Designing a minibinder against a Bacillaceae cupin protein

The target was a quercetin dioxygenase-like cupin family protein from Bacillaceae, or possibly one domain of it. All structures and binding effects described here were predicted by computation, and none was measured in the laboratory.

Target sequence: MSKTVSSPILDTCYMNPEAFPWIPWIEGTEIKVLKANPINGQFFTLLKASKGAVIPPHYHHGTVTVYTVQGAWNYEGEEWVAKAGDVIFEPAGSLHQPLMHSEEDVITLNIIDGVLEFQDTEGNPLFMLNWSSALDMYKEYCDVHGVDYIDVTRF

Starting design: MLSWQRQVMALAYVTGREEGERDGKPGPESVREAEALVRRFAARNPNISPEEVERVIREARERYR

Predicted complex (target, then binder):
């Protein structure tokens, strides 16, 4: 039986999150960058957020799928509370502020299309996270801290 | 200091100021708390020099008076 021939960019990707660094990020949070697709702009992160995390509201230019690994969280103004195993799908154009409700750190897997835009109260952009800036963050962190870089741009 | 780190510190300052104003804190207290958020981020990132931290804080105070 012949193997299915694929280009290097079409291979199945395996990522063990333990091989990736937690990068200090917004107050009370750390982030891992697991995948960055330069063709369509989709990227994958793990977010770890303490109850004391100070995450400002942010606008979603694309969709976000969130799987909750542990802890409890929701968005300000929502009646539901996500717990381990729960899935949230965020449509493009949504603006949300996450709130952490558990003493256990919240960990989420985030599959992000497009850009997360963090704004001030007047709606001006302050910080944007997309596939490219997330990739730069990971590469630059690895370089500064002597951590082996794993190529996350294959899909 | 890496470019994304500067952006996160700017966000930290604004976040601290806006939360302080929302909570009704006196202006000087809100400024001190916003600066503390910036310094906490810098403390987790040893590649950021004290001079770079003070420059970020100075610029943020001027922009978000």
């Amino acid at each position: 039986m012949s193997k299915t021939v694929s280009s290097p960019i079409l291979d199945t990707c395996y990522m063990n999150p333990e091989a990736f660094p937690w990068i200090p990020w917004i107050e009370g949070t750390e982030i891992k960058v697991l995948k960055a697709n330069p063709i369509n702009g989709q990227f994958f992160t793990l977010l770890k957020a303490s109850k004391g995390a100070v995450i400002p509201p942010h606008y979603h230019h694309g969709t976000v799928t969130v799987y909750t690994v542990q802890g409890a969280w929701n968005y300000e103004g929502e009646e539901w509370v996500a717990k381990a195993g729960d899935v949230i799908f965020e449509p493009a154009g949504s603006l949300h502020q996450p709130l952490m409700h558990s003493e256990e750190d919240v960990i989420t897997l985030n599959i992000i299309d497009g850009v997360l835009e963090f704004q001030d109260t007047e709606g001006n952009p302050l910080f944007m996270l997309n596939w490219s800036s997330a990739l730069d963050m990971y590469k630059e962190y690895c370089d500064v801290h002597g951590v082996d870089y794993i190529d996350v741009t294959r899909f | 200091m890496l470019s994304w780190q500067r952006q996160v510190m700017a966000l930290a300052y604004v976040t601290g100021r806006e939360e302080g104003e929302r909570d009704g804190k006196p202006g000087p207290e809100s400024v001190r708390e916003a600066e503390a958020l910036v310094r906490r981020f810098a403390a987790r990132n040893p590649n950021i020099s004290p001079e770079e931290v003070e420059r970020v804080i100075r610029e943020a105070r001027e922009r978000y008076r």

The starting design, a 65-residue minibinder, rested two helices against the target. Along the first, binder Trp4, Val8 and Leu11 covered a hydrophobic surface that included target Ile23, Trp25, Ile26, Phe118 and Phe127, while binder Glu18 hydrogen-bonded to the backbone of target Thr121. On the second, binder Arg40 formed a salt bridge with target Glu27, Phe41 lay against target Trp25, and Arg44 hydrogen-bonded to the target backbone. Binder loops touched a target helix around Val144. Each step made one substitution in the current lead, meaning the best design up to that point.

Step 1. Binder Asn47 to His changed a loop residue that touched target Val144. The substitution was predicted to impair binding, so the starting design remained the current lead. Histidine still reached Val144, but binder Leu2 lost its contact with that residue, and binder Pro46 came away from target His145. The bulkier ring may have disturbed how the loops sat on the target helix.

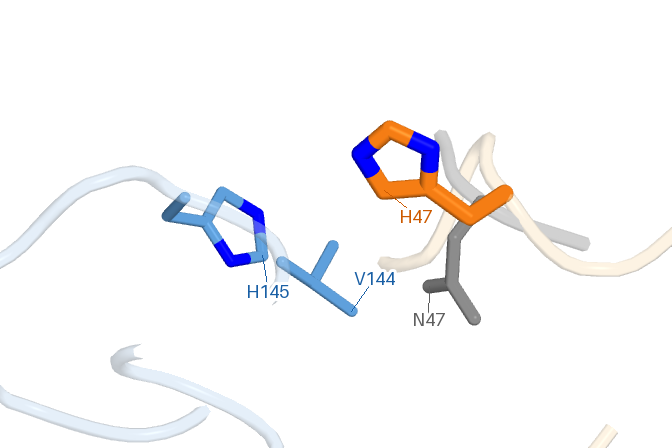
Binder Asn47 to His near target Val144 and His145, with the old side chain in gray, the new one in orange and target residues in blue. Here and below, any dashes link polar atoms that lie close in one sampled model; the description keeps to bonds found in a majority of the models.

Step 2. Binder Ala34 to Gly removed a methyl group from the second helix, at a position with no consistent target contact. The calculation favored it, and it entered the current lead. Glycine made no consistent contact either, but binder Thr15 now touched target Pro56, and binder Glu19 touched target Val54. Glycine usually destabilizes a helix, so any benefit was probably indirect, perhaps a small resettling of the helices.

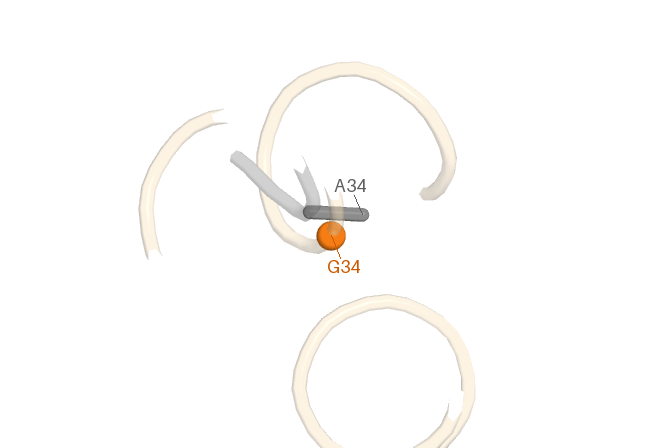
Binder Ala34 to Gly, with no target residue near enough to draw.

Step 3. Binder Phe41 to Met replaced the second-helix ring that lay against target Trp25. This was predicted to be severely damaging and was discarded. Methionine only grazed target Trp25 and Glu27, although binder Leu37 gained a contact with target Val54. A flexible chain was probably a poor replacement for a broad aromatic surface beside tryptophan.

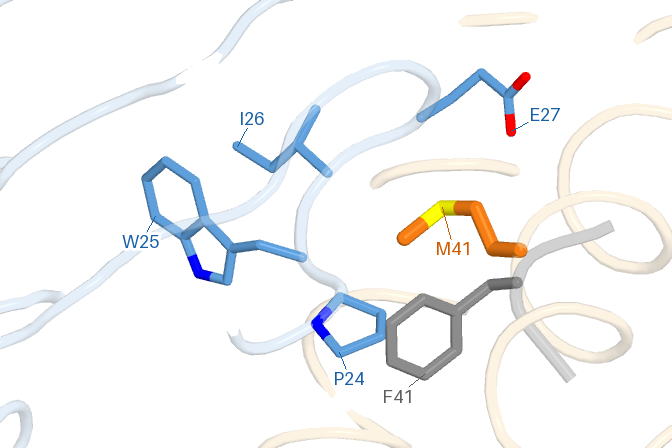
Binder Phe41 to Met beside target Pro24, Trp25, Ile26 and Glu27.

Step 4. Binder Leu11 to Met altered a first-helix residue nestled among target Ile26, Pro56, Phe118 and Phe127. It was predicted to improve binding and was carried forward. Methionine kept those partners and also reached target Leu126, suggesting that a longer, unbranched chain fitted this hydrophobic patch better. Elsewhere, binder Trp4 gained target Glu140, while binder Val14 and Thr15 lost target Asp120 and Pro56, respectively. Binder Glu18 also came close to the like charge of Asp120.

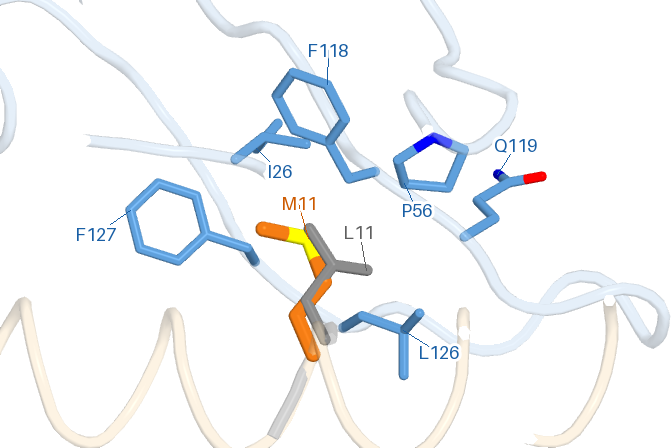
Binder Leu11 to Met among target Ile26, Pro56, Phe118, Leu126 and Phe127.

Step 5. Binder Leu37 to Phe enlarged a second-helix side chain that rested on target Glu27. Predicted to be advantageous, it joined Gly34 and Met11 in the current lead. The ring touched both Glu27 and target Val54, and binder Tyr64 gained a contact with target Leu126. The greater reach of phenylalanine probably let it span more of the target surface.

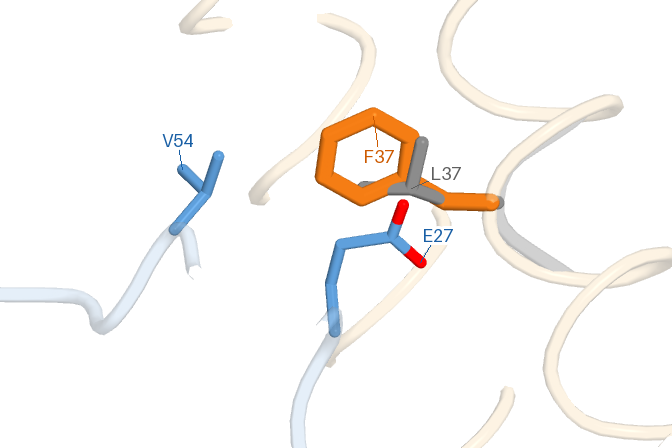
Binder Leu37 to Phe with target Glu27 and Val54.

Step 6. Binder Gln7 to Glu put a negative charge on a first-helix residue that touched target Phe127. The change was predicted to be tolerated without clear gain, so glutamine stayed. Glutamate kept the same contact, which plausibly depended on the carbon chain that both residues share.

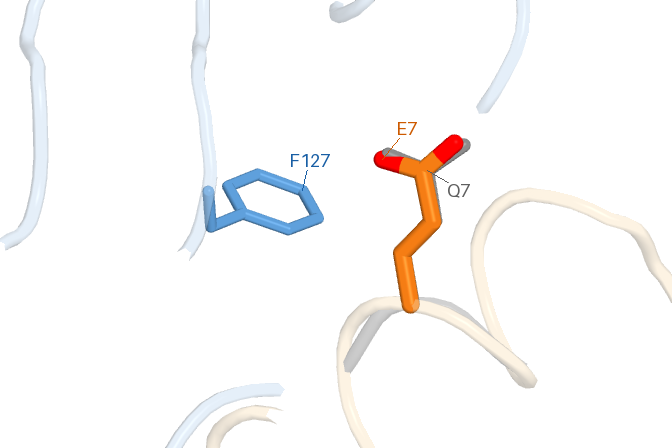
Binder Gln7 to Glu next to target Phe127.

Step 7. Binder Glu19 to His exchanged a first-helix residue lying against target Val54. Predicted binding was essentially unchanged, and the current lead stood. Histidine also touched Val54, while binder Trp4 and Tyr64 lost contacts with target Tyr141 and Leu126, respectively. The negative charge at this position appeared dispensable.

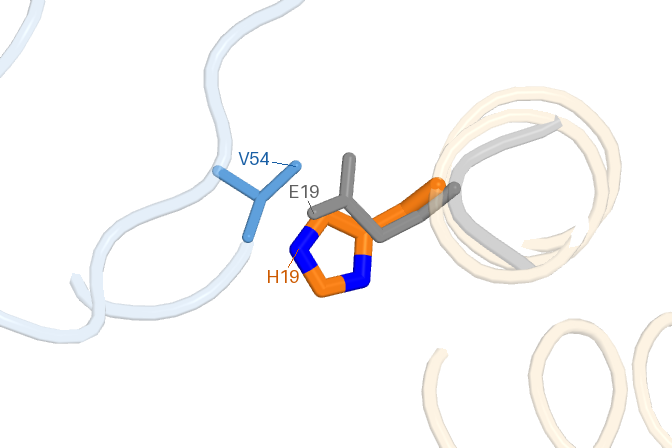
Binder Glu19 to His next to target Val54.

Step 8. Binder Arg44 to Tyr replaced a second-helix residue that leaned on target Pro24 and hydrogen-bonded to the backbone of target Trp25, Ile26 and Thr29. The calculation strongly disfavored it, and arginine was retained. Tyrosine kept the Pro24 contact but none of the hydrogen bonds, and binder Leu2, Trp4 and Asn45 also lost contacts. Arginine can donate hydrogen bonds to several backbone carbonyls at once, and losing that network was probably much of the cost.

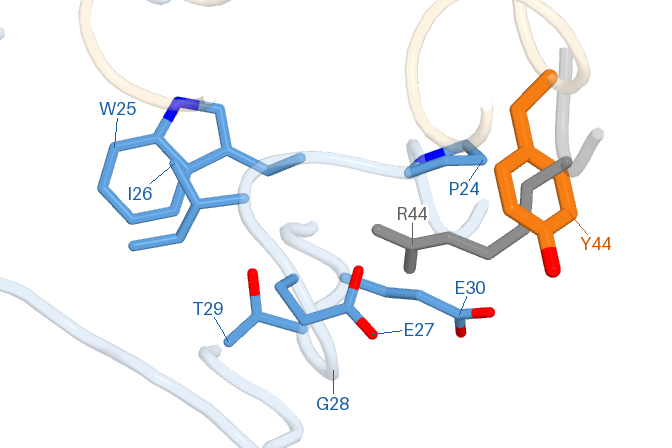
Binder Arg44 to Tyr beside the target segment from Pro24 to Glu30.

Step 9. Binder Phe41 to Tyr added a hydroxyl to the ring that met target Trp25. The calculation had no clear preference, so phenylalanine stayed. Tyrosine held on to Trp25, touched target Pro24 and hydrogen-bonded to its backbone. Other changes were mixed: binder Trp4 gained a hydrogen bond to target Glu140, for example, while binder Arg40 stopped packing against target Glu27. Together with the methionine result, this suggested that the aromatic ring was what mattered.

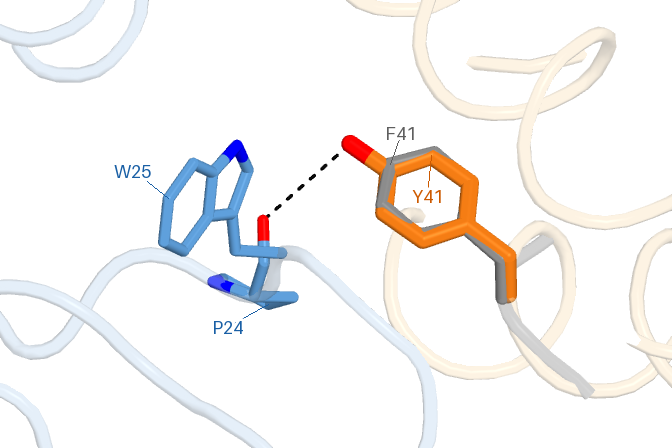
Binder Phe41 to Tyr with target Pro24 and Trp25.

Step 10. Binder Asn45 to Val placed a branched, nonpolar side chain at a loop position touching target Pro24. It was predicted to impair binding and was dropped. Valine still touched Pro24, and binder Phe41 now did too, so the contacts did not explain the result. Asparagine may have suited the loop's backbone shape better.

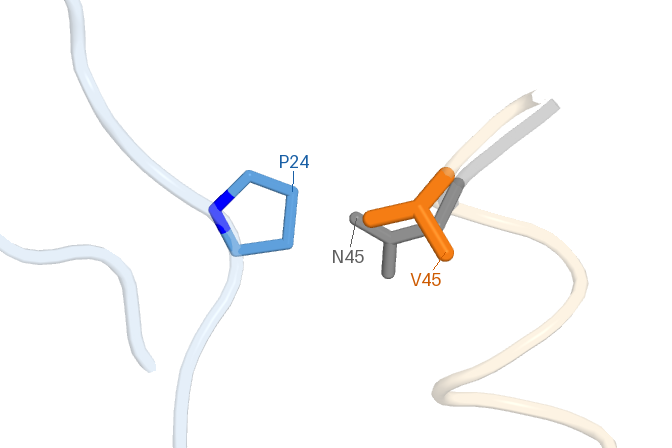
Binder Asn45 to Val near target Pro24.

Step 11. Binder Phe37 to Asn put a small polar residue in place of the ring spanning target Glu27 and Val54. The calculation disfavored it, leaving phenylalanine in the current lead. Asparagine missed Val54 and scarcely reached Glu27, and binder Tyr64 lost target Leu126. This supported the inference that the position benefited from a large nonpolar side chain.

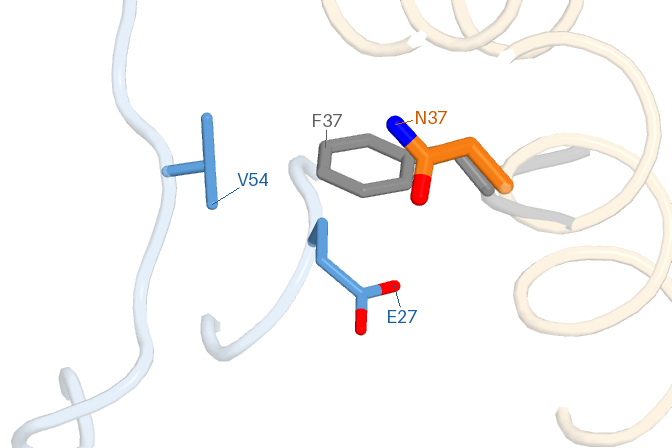
Binder Phe37 to Asn with target Glu27 and Val54.

Step 12. Binder Glu18 to Pro changed a first-helix residue that lay against target Asp120, despite their like charges, and hydrogen-bonded to both the backbone and side chain of target Thr121. The substitution was predicted to impair binding greatly and was rejected. Proline had no lasting target contact, and the binder shifted, gaining some contacts but losing others at its Val8, Phe37 and Arg40. Proline's tendency to distort helices probably compounded the loss of the hydrogen bonds.

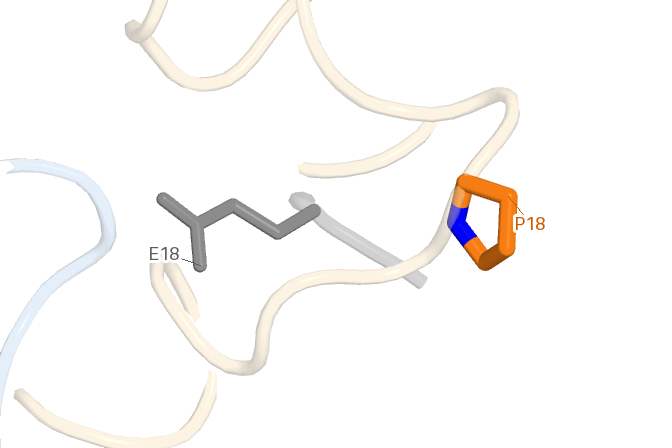
Binder Glu18 to Pro, with the old binder overlaid on the new pose and no target residue near enough to draw.

Step 13. Binder Arg44 to Trp introduced a large ring where arginine touched target Pro24 and bonded to the nearby backbone. This was predicted to be damaging and was not kept. Tryptophan lay on Pro24, which binder Phe41 now also touched, but the backbone hydrogen bonds disappeared. Packing alone apparently could not replace them.

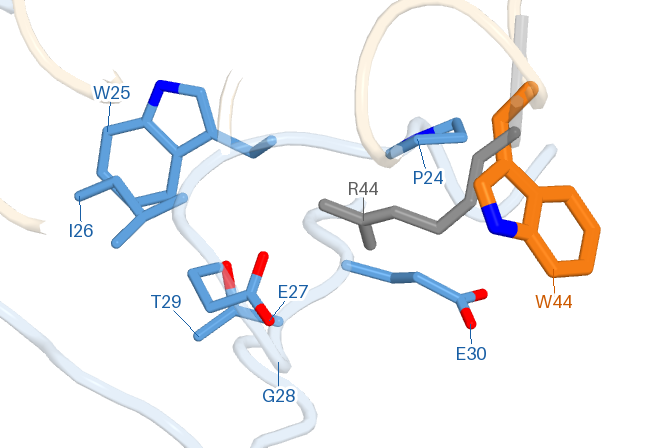
Binder Arg44 to Trp beside target residues Pro24 through Glu30.

Step 14. Binder Glu18 to Phe replaced the acidic side chain that sat by target Asp120 and bonded to target Thr121. It was disfavored by the calculation, and glutamate remained. Phenylalanine touched Thr121 without hydrogen bonding, while binder Val14 regained Asp120 and binder Tyr64 lost target Leu126. The hydrogen bonds seemed to be worth more than any relief from charge repulsion.

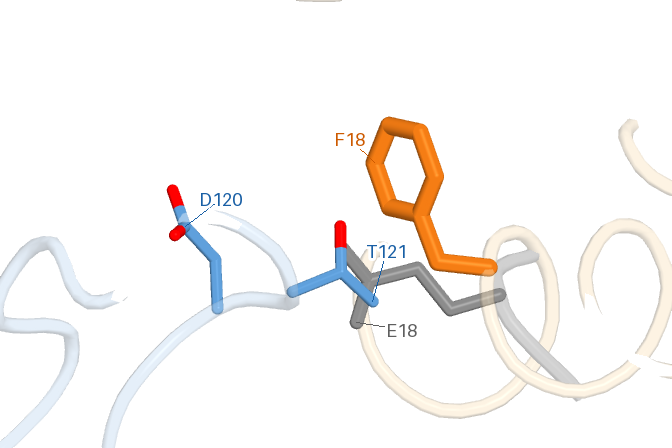
Binder Glu18 to Phe with target Asp120 and Thr121.

Step 15. Binder Arg44 to Gly removed the side chain that contacted target Pro24 and the backbone of target Trp25, Ile26 and Thr29. The calculation disfavored the change, and the current lead stood. Glycine hardly reached Pro24, the hydrogen bonds were gone, and binder Leu2, Trp4 and Asn45 lost contacts. The missing bonds were the likely common cost of the replacements here, though the contacts did not explain why tyrosine fared worst.

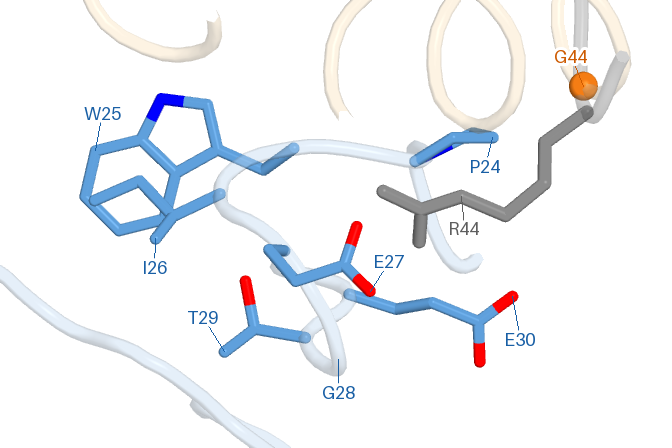
Binder Arg44 to Gly alongside target residues Pro24 through Glu30.

Step 16. Binder Val8 to Tyr enlarged a first-helix residue that sat against target Trp25 and Phe127. Predicted to be highly damaging, it was set aside. Tyrosine kept both partners and even hydrogen-bonded to Trp25, but binder Trp4 lost target Tyr141 and binder Asn45 lost target Pro24. The ring may have been too large for the space and disturbed the surrounding fit.

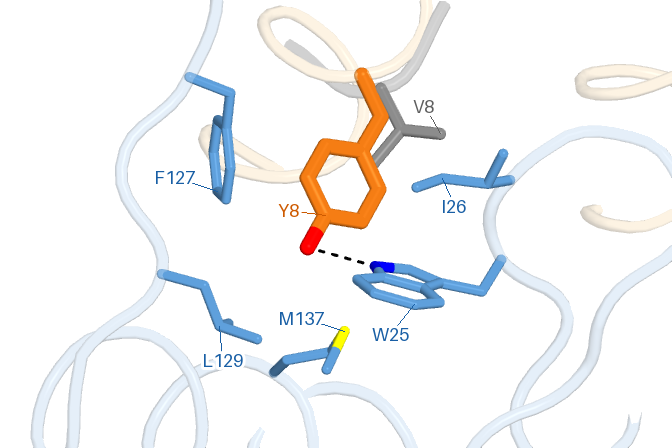
Binder Val8 to Tyr among target Trp25, Ile26, Phe127, Leu129 and Met137.

The best design overall carried Ala34 to Gly, Leu11 to Met and Leu37 to Phe. The calculation favored it by a wide margin over the starting design, and its interface was predicted with confidence.

Final design: MLSWQRQVMAMAYVTGREEGERDGKPGPESVREGEAFVRRFAARNPNISPEEVERVIREARERYR

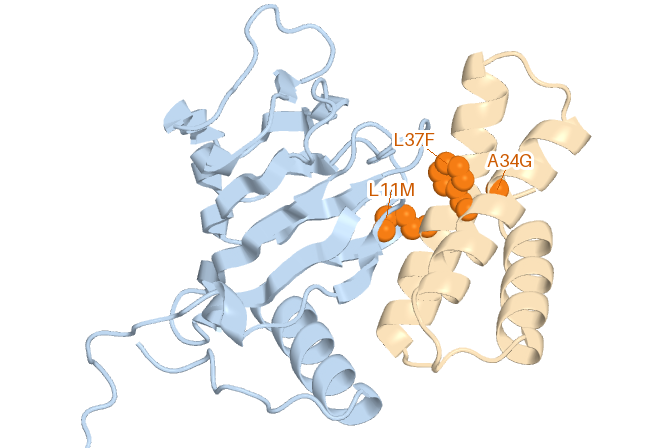
The final complex, with the target in pale blue, the binder in pale orange and the side chains that differ from the start as orange spheres.

For this target, the predictions favored a closely fitted hydrophobic center flanked by hydrogen bonds. In the center, they preferred a flexible methionine at binder position 11, for the patch around target Ile26, Phe118 and Phe127, and a compact valine at position 8. They also favored aromatic rings at binder position 41, against target Trp25, and at position 37, across target Glu27 and Val54. On the flanks, they favored binder Arg44 for the target backbone at Trp25, Ile26 and Thr29, and binder Glu18 for target Thr121. Glycine was preferred to alanine at binder position 34, probably for indirect reasons, while positions 7 and 19 each tolerated the one change of charge tried.

The predictions argued against trading the binder's hydrogen bonds at 18 or 44 for packing, putting proline at 18, removing the rings at 37 or 41, or placing a bulky ring at 8. They also favored keeping the binder's loop residues Asn45 and Asn47 over the replacements tried.